# Varying a minibinder against a DUF2262 protein

The target is a DUF2262 domain-containing protein from Eubacteriales.

Target sequence: MYKVNIKNKDDYYTIINYLFKICDRFKVVNMYEDIKNIGKVKFTDELMAFCIGEEKVKKWPGMVKAPKSIIRTYLCNKKTLKLFKEYKKFFEYRVEDNTGYYDTFGCNGQIDISFYNNDACVLYTVGHEGLCISGDIELEIILNKNNIDFEKWF

Starting binder sequence: MTEKERILNELKRLHEEVDRILFDMEERVVRRIEEEGESEELVRELLRIIRLQGRVQRRIIRAMEAVKAL

Computed backbone of the complex, before any changes:
Amino acid sequence: MYKVNIKNKDDYYTIINYLFKICDRFKVVNMYEDIKNIGKVKFTDELMAFCIGEEKVKKWPGMVKAPKSIIRTYLCNKKTLKLFKEYKKFFEYRVEDNTGYYDTFGCNGQIDISFYNNDACVLYTVGHEGLCISGDIELEIILNKNNIDFEKWF
Amino acid sequence: MTEKERILNELKRLHEEVDRILFDMEERVVRRIEEEGESEELVRELLRIIRLQGRVQRRIIRAMEAVKAL
């Protein structure tokens, strides 16, 4: 497994384009989505039309013990690709009152995303940690060719 | 196993332990919200714990990166 260090929008677009080329679906967890003043998120609201399933879970890629949440499955297609390309990276690091945290697509650390080629998870994010993790060999070759920084991850 | 690998494994265990503890705290606040309803105080407390978790985990990850660079 390796961690991808996305530095700019070109890195992000390279990775997103690859993911949508080889993956058929992605999954999203919006932790605490049922909490009105936290859970309403533009990104997940725009995805509703592409949802093909949902499941209650306590674990998902990168999260072995987490609050009971809903994981939703969405199609990888031209329209969802366009939604991902409205952003320039997965995470912003914010500092407020000497407290630093990550948000994902303008949300607090509650959004986790994972991409699948059939049953194989190609890449996943951990929102509250600002992690982008993969074990995909072909993506690693693309990262090297494009000088996108990555490092060994456990 | 090298000493570097041992230290990285200890940091990984710490990372997992911190997640366990802080998610348990988040769940307690969520249960109160379910029982009492959503209030500014409870929402603020949940957001505070979520942000604290991100901050602590960032420092653990930076420590892992520093050890890898040795």

All structures and effects on binding described here were predicted by a computer model, not measured in a laboratory.

## 1. Q57K

The change Q57K, in the binder's second helix, left the modelled interaction about as strong as before. Glutamine had rested against target E129, whereas lysine formed a salt bridge with it and a hydrogen bond to target H128. Binder D19 lost its own hydrogen bond to H128, which may have cancelled the gain. The starting sequence remained the working design.

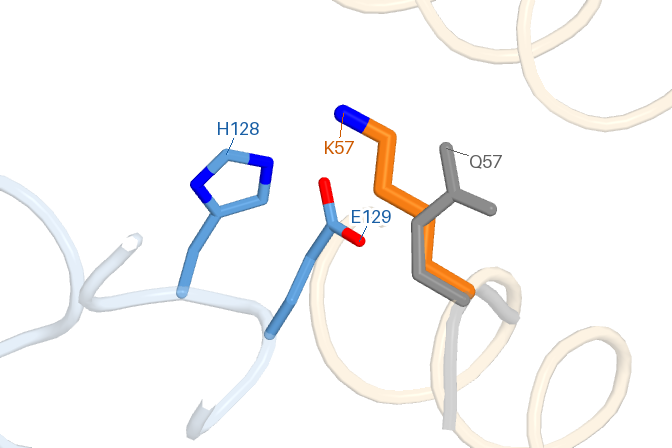
Q57K beside target H128 and E129, with the old side chain in gray, the new one in orange and target residues in blue. In every panel, a dashed line is a polar contact in that particular model; the text follows the consensus of the predictions, so the two can differ.

## 2. F23N/L46R

With F23N/L46R, one change in each helix, the modelled interaction got far weaker. Binder F23 had nestled among target M31, M63, P67 and H128, while L46 lay against target Y32 and I38. The model could no longer place the binder reliably. Polar replacements probably suited these largely hydrophobic surfaces poorly, though neither change was tested alone.

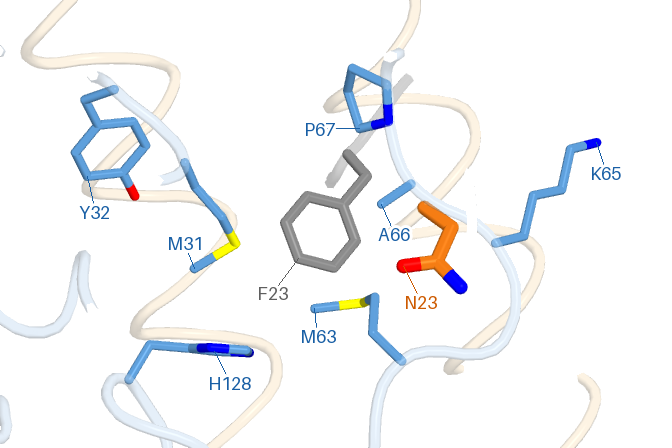
F23N among target residues including M31, M63, P67 and H128.

## 3. E38I/G54T

E38I/G54T, in the binder's connecting loop and second helix, was expected to hurt. Binder E38 had touched target I35 and K36 and made hydrogen bonds to the backbone of K36 and N37 and to the N37 side chain. Binder G54 had only grazed target H128. No dependable binding arrangement emerged, and either the loss of the loop's acidic group or added bulk near H128 could have been responsible.

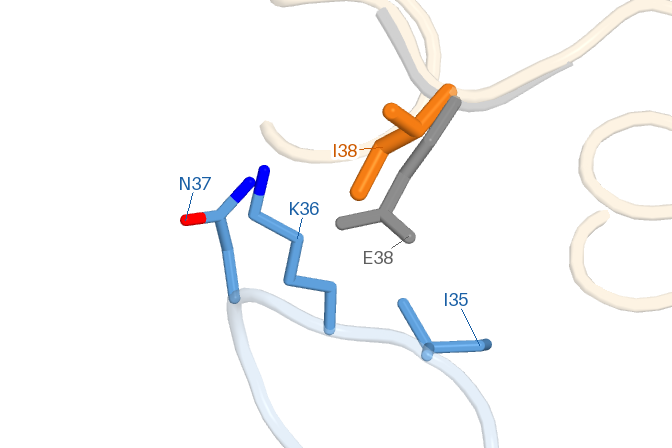
E38I, overlaid on the earlier design's pose, near target I35, K36 and N37.

## 4. E38D

The loop change E38D weakened the modelled interaction and left the binder's placement uncertain. Aspartate keeps glutamate's negative charge but is one carbon shorter. Charge alone therefore seemed insufficient, and the hydrogen bonds to target K36 and N37 may have needed glutamate's reach.

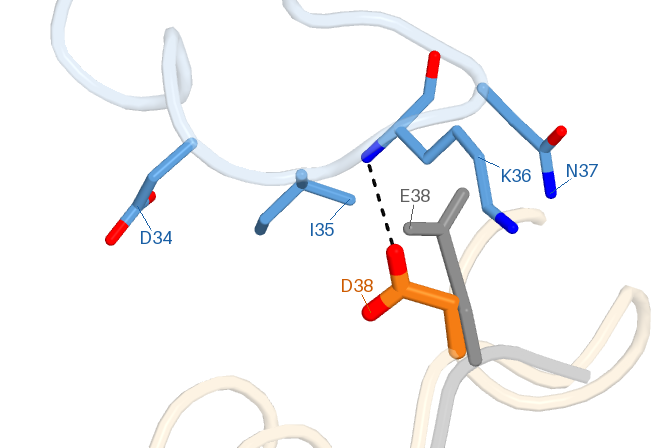
E38D beside target D34, I35, K36 and N37.

## 5. R51H

R51H, in the second helix, made little difference to predicted binding. Histidine gave up arginine's salt bridge to target E96 but kept the contact with target Y101 and the hydrogen bond to N108. Other contacts shifted too, with binder L47 now reaching N108. The salt bridge appeared dispensable here, but the change was not kept.

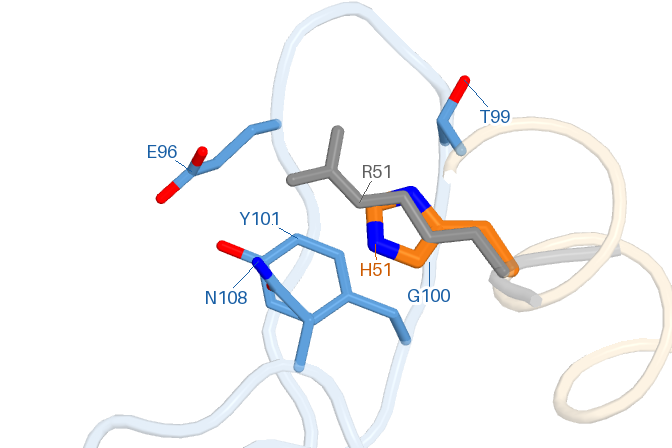
R51H with target residues including E96, Y101 and N108.

## 6. E38L

The modelled interaction got weaker with E38L in the loop, and no convincing complex was predicted. Leucine might suit the hydrophobic side chain of target I35, but it cannot reproduce glutamate's hydrogen bonds to K36 and N37. Those bonds probably mattered more than extra nonpolar surface.

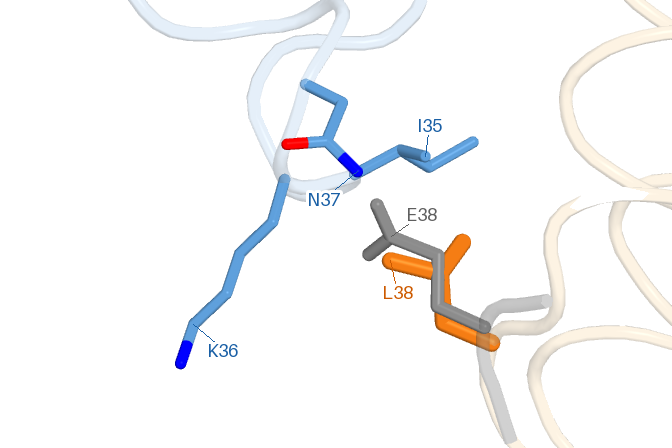
E38L next to target I35, K36 and N37.

## 7. E26S/I50S

Placing a serine in each helix, E26S/I50S, was expected to hurt. Both original binder residues had pressed against target Y32, and E26 also made a hydrogen bond to it. Two short serines would plausibly leave that ring less covered, although the resulting geometry was uncertain and the changes could not be judged separately.

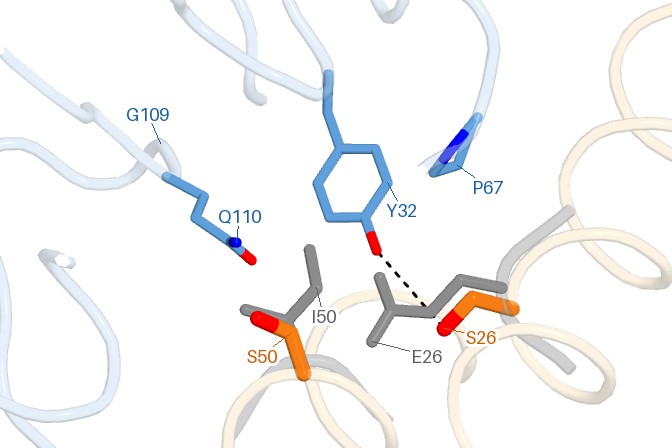
E26S and I50S with target Y32, P67, G109 and Q110.

## 8. E38R

E38R reversed the charge at the loop position, and the modelled interaction weakened. The binder had no well-defined position on the target. Arginine donates hydrogen bonds where glutamate accepts them, and it would bring positive charge near target K36, so it was probably a poor match on both counts.

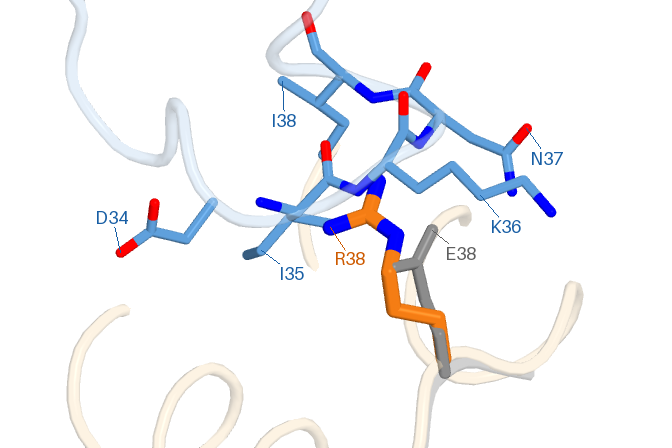
E38R, overlaid on the earlier design's pose, beside target D34 through I38.

## 9. I33F/K68H

The pair I33F/K68H, near the ends of the first and second helices, was expected neither to help nor to hurt. Phenylalanine preserved isoleucine's contact with target I35. Histidine leaned on target K152, but lacked lysine's hydrogen bond to that residue's backbone and its contact with target F154. The pair seemed tolerated, and the working design stayed unchanged.

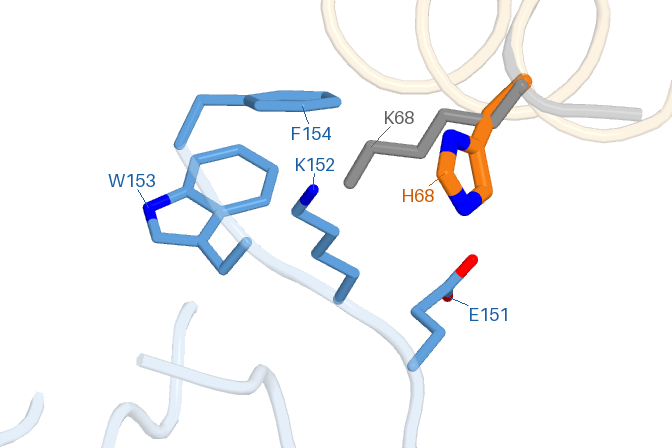
K68H near target E151, K152, W153 and F154.

## 10. I33Y

I33Y, in the first helix, produced a weaker modelled interaction. Isoleucine had sat against target I35, and with tyrosine the binder could not be positioned with confidence. Since phenylalanine was accommodated here, at least alongside K68H, the extra hydroxyl group was a likelier problem than the ring.

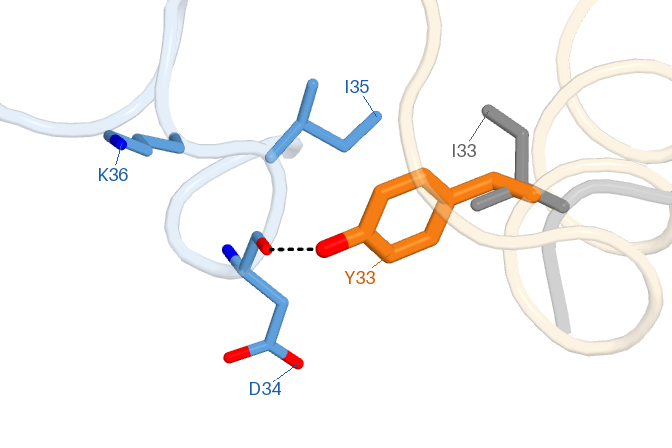
I33Y beside target D34, I35 and K36.

## 11. E27S/E65R

E27S/E65R, replacing a glutamate in each helix, was expected to help and became the working design. Binder E65 had formed a salt bridge with target K3 but sat close to the negatively charged target E151. Arginine paired with E151 instead and lay against target W153.

In the first helix, serine kept only a trace of E27's contact with target P67. Elsewhere, binder L47 and I50 gained contacts with target N108 and Q110, respectively. Turning repulsion at E151 into attraction was a plausible explanation, but the gain belonged to the two changes together.

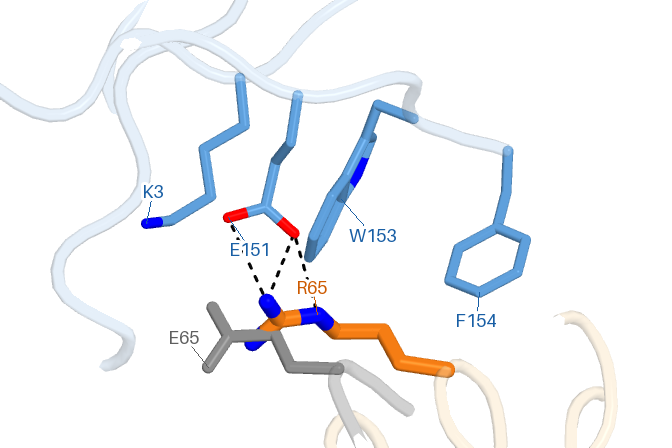
E65R with target K3, E151, W153 and F154.

## 12. Q57K

Applied to the new working design, Q57K made the modelled interaction weaker. Lysine again added a salt bridge to target E129 and a hydrogen bond to H128. This time binder F23 lost contact with target M31 and M63 and touched target K65 instead. That loss of hydrophobic packing may have outweighed the new polar bonds, which had brought no net benefit in design 1 either.

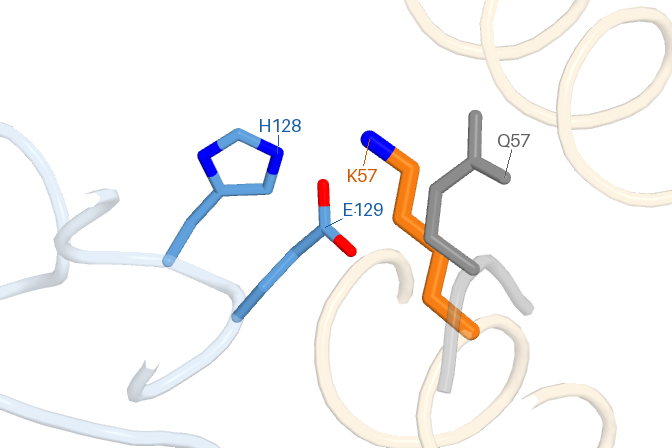
Q57K alongside target H128 and E129.

## 13. Q57K/R65E

Combining two second-helix changes, Q57K/R65E, was expected to hurt. Binder Q57 had touched target E129, while R65 had engaged target E151 and W153. Unlike Q57K alone in design 12, this pair gave no trustworthy complex, suggesting that arginine's pairing with E151 helped to seat the binder in this background.

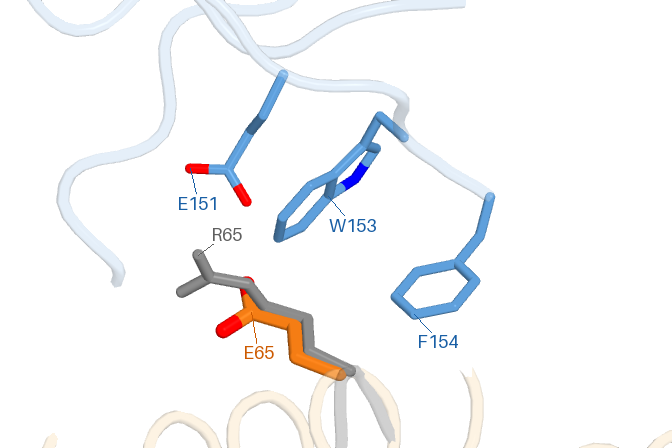
R65E, overlaid on the earlier design's pose, near target E151, W153 and F154.

## 14. Q53H

With Q53H, in the middle of the second helix, the modelled interaction got far stronger, and the change joined the working design. Both glutamine and histidine rested against target H128. Nearby, binder R58 gained a hydrogen bond to the H128 backbone and a contact with target E129. Binder I50 traded target Q110 for G109, and R51 lost its hydrogen bond to target N108.

A flat histidine ring may have fitted H128 more closely and settled the surrounding helix. The contacts alone did not explain the size of the gain.

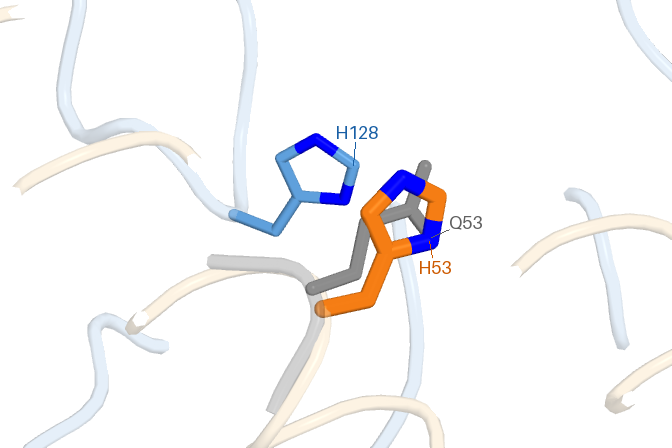
Q53H beside target H128.

## 15. H53L/K68D

H53L/K68D, both in the second helix, was expected to hurt greatly, and the binder's placement became unreliable. Leucine removed the polar ring beside target H128. Aspartate replaced a long, positive side chain that had touched target K152 and F154 and made a hydrogen bond to the K152 backbone. Either loss, or both, could have caused the drop.

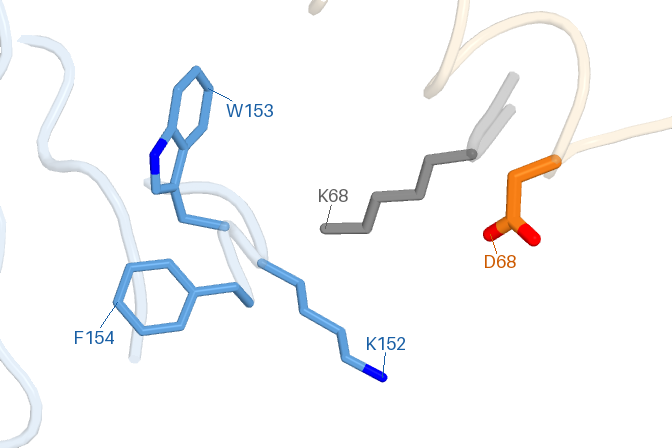
K68D near target K152, W153 and F154.

## 16. R65H

R65H, near the end of the second helix, weakened the modelled interaction. Arginine had formed a salt bridge with target E151 despite lying near the positive target K3. The shorter, mostly neutral histidine offered a hydrogen bond to E151 and contact with target W153, apparently too little to replace the charge pair.

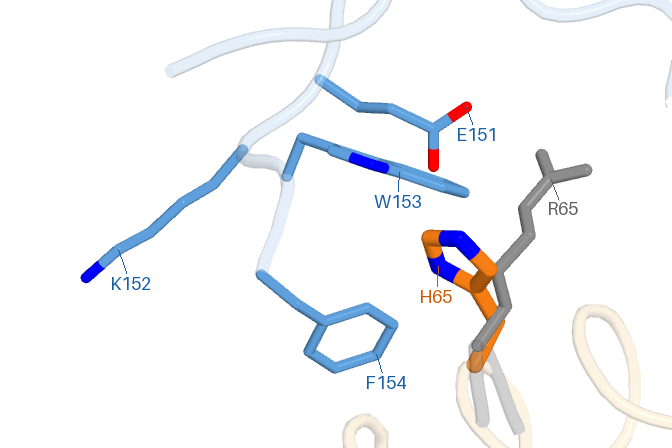
R65H with target E151, K152, W153 and F154.

## The final design and the target's preferences

Design 14 was the best overall. It carried E27S/Q53H/E65R, and its modelled interaction was far stronger than that of the start, with a confidently predicted interface.

Final binder sequence: MTEKERILNELKRLHEEVDRILFDMESRVVRRIEEEGESEELVRELLRIIRLHGRVQRRIIRAMRAVKAL

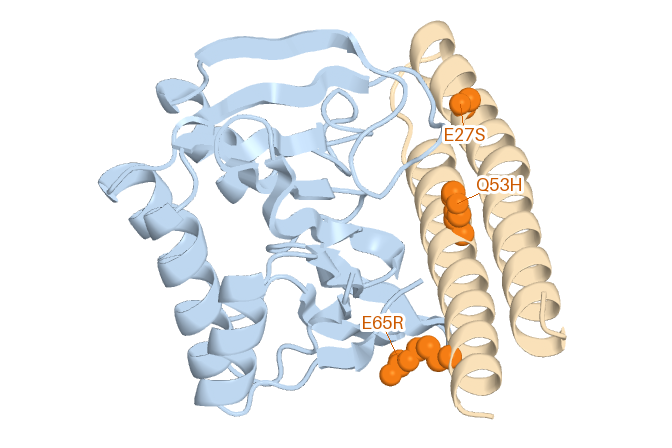
The final complex, with the target in pale blue, the binder in pale orange and the side chains that differ from the start as orange spheres.

The predictions favor histidine at binder position 53, against target H128, and arginine at 65, where a long, positive side chain can reach target E151. They also favor glutamate at binder position 38 for hydrogen bonding to target K36 and N37. Shorter, hydrophobic and positive replacements there were all expected to hurt.

Hydrophobic binder residues carry much of the remaining modelled interface: F23 against target M31, M63 and P67, and L46 and I50 around target Y32, which also makes a hydrogen bond with binder E26. The predictions favor keeping these over the polar or smaller replacements tried, though that evidence came from paired changes. Binder L8 and I61 cover target F154 and W153, respectively, but were never varied.

At binder position 33, the predictions favor a nonpolar side chain over tyrosine. Position 51 tolerated histidine, as did 68 in a paired change, while H53L/K68D is a combination to avoid. They also favor keeping glutamine at 57, where lysine added a salt bridge but never strengthened the modelled interaction.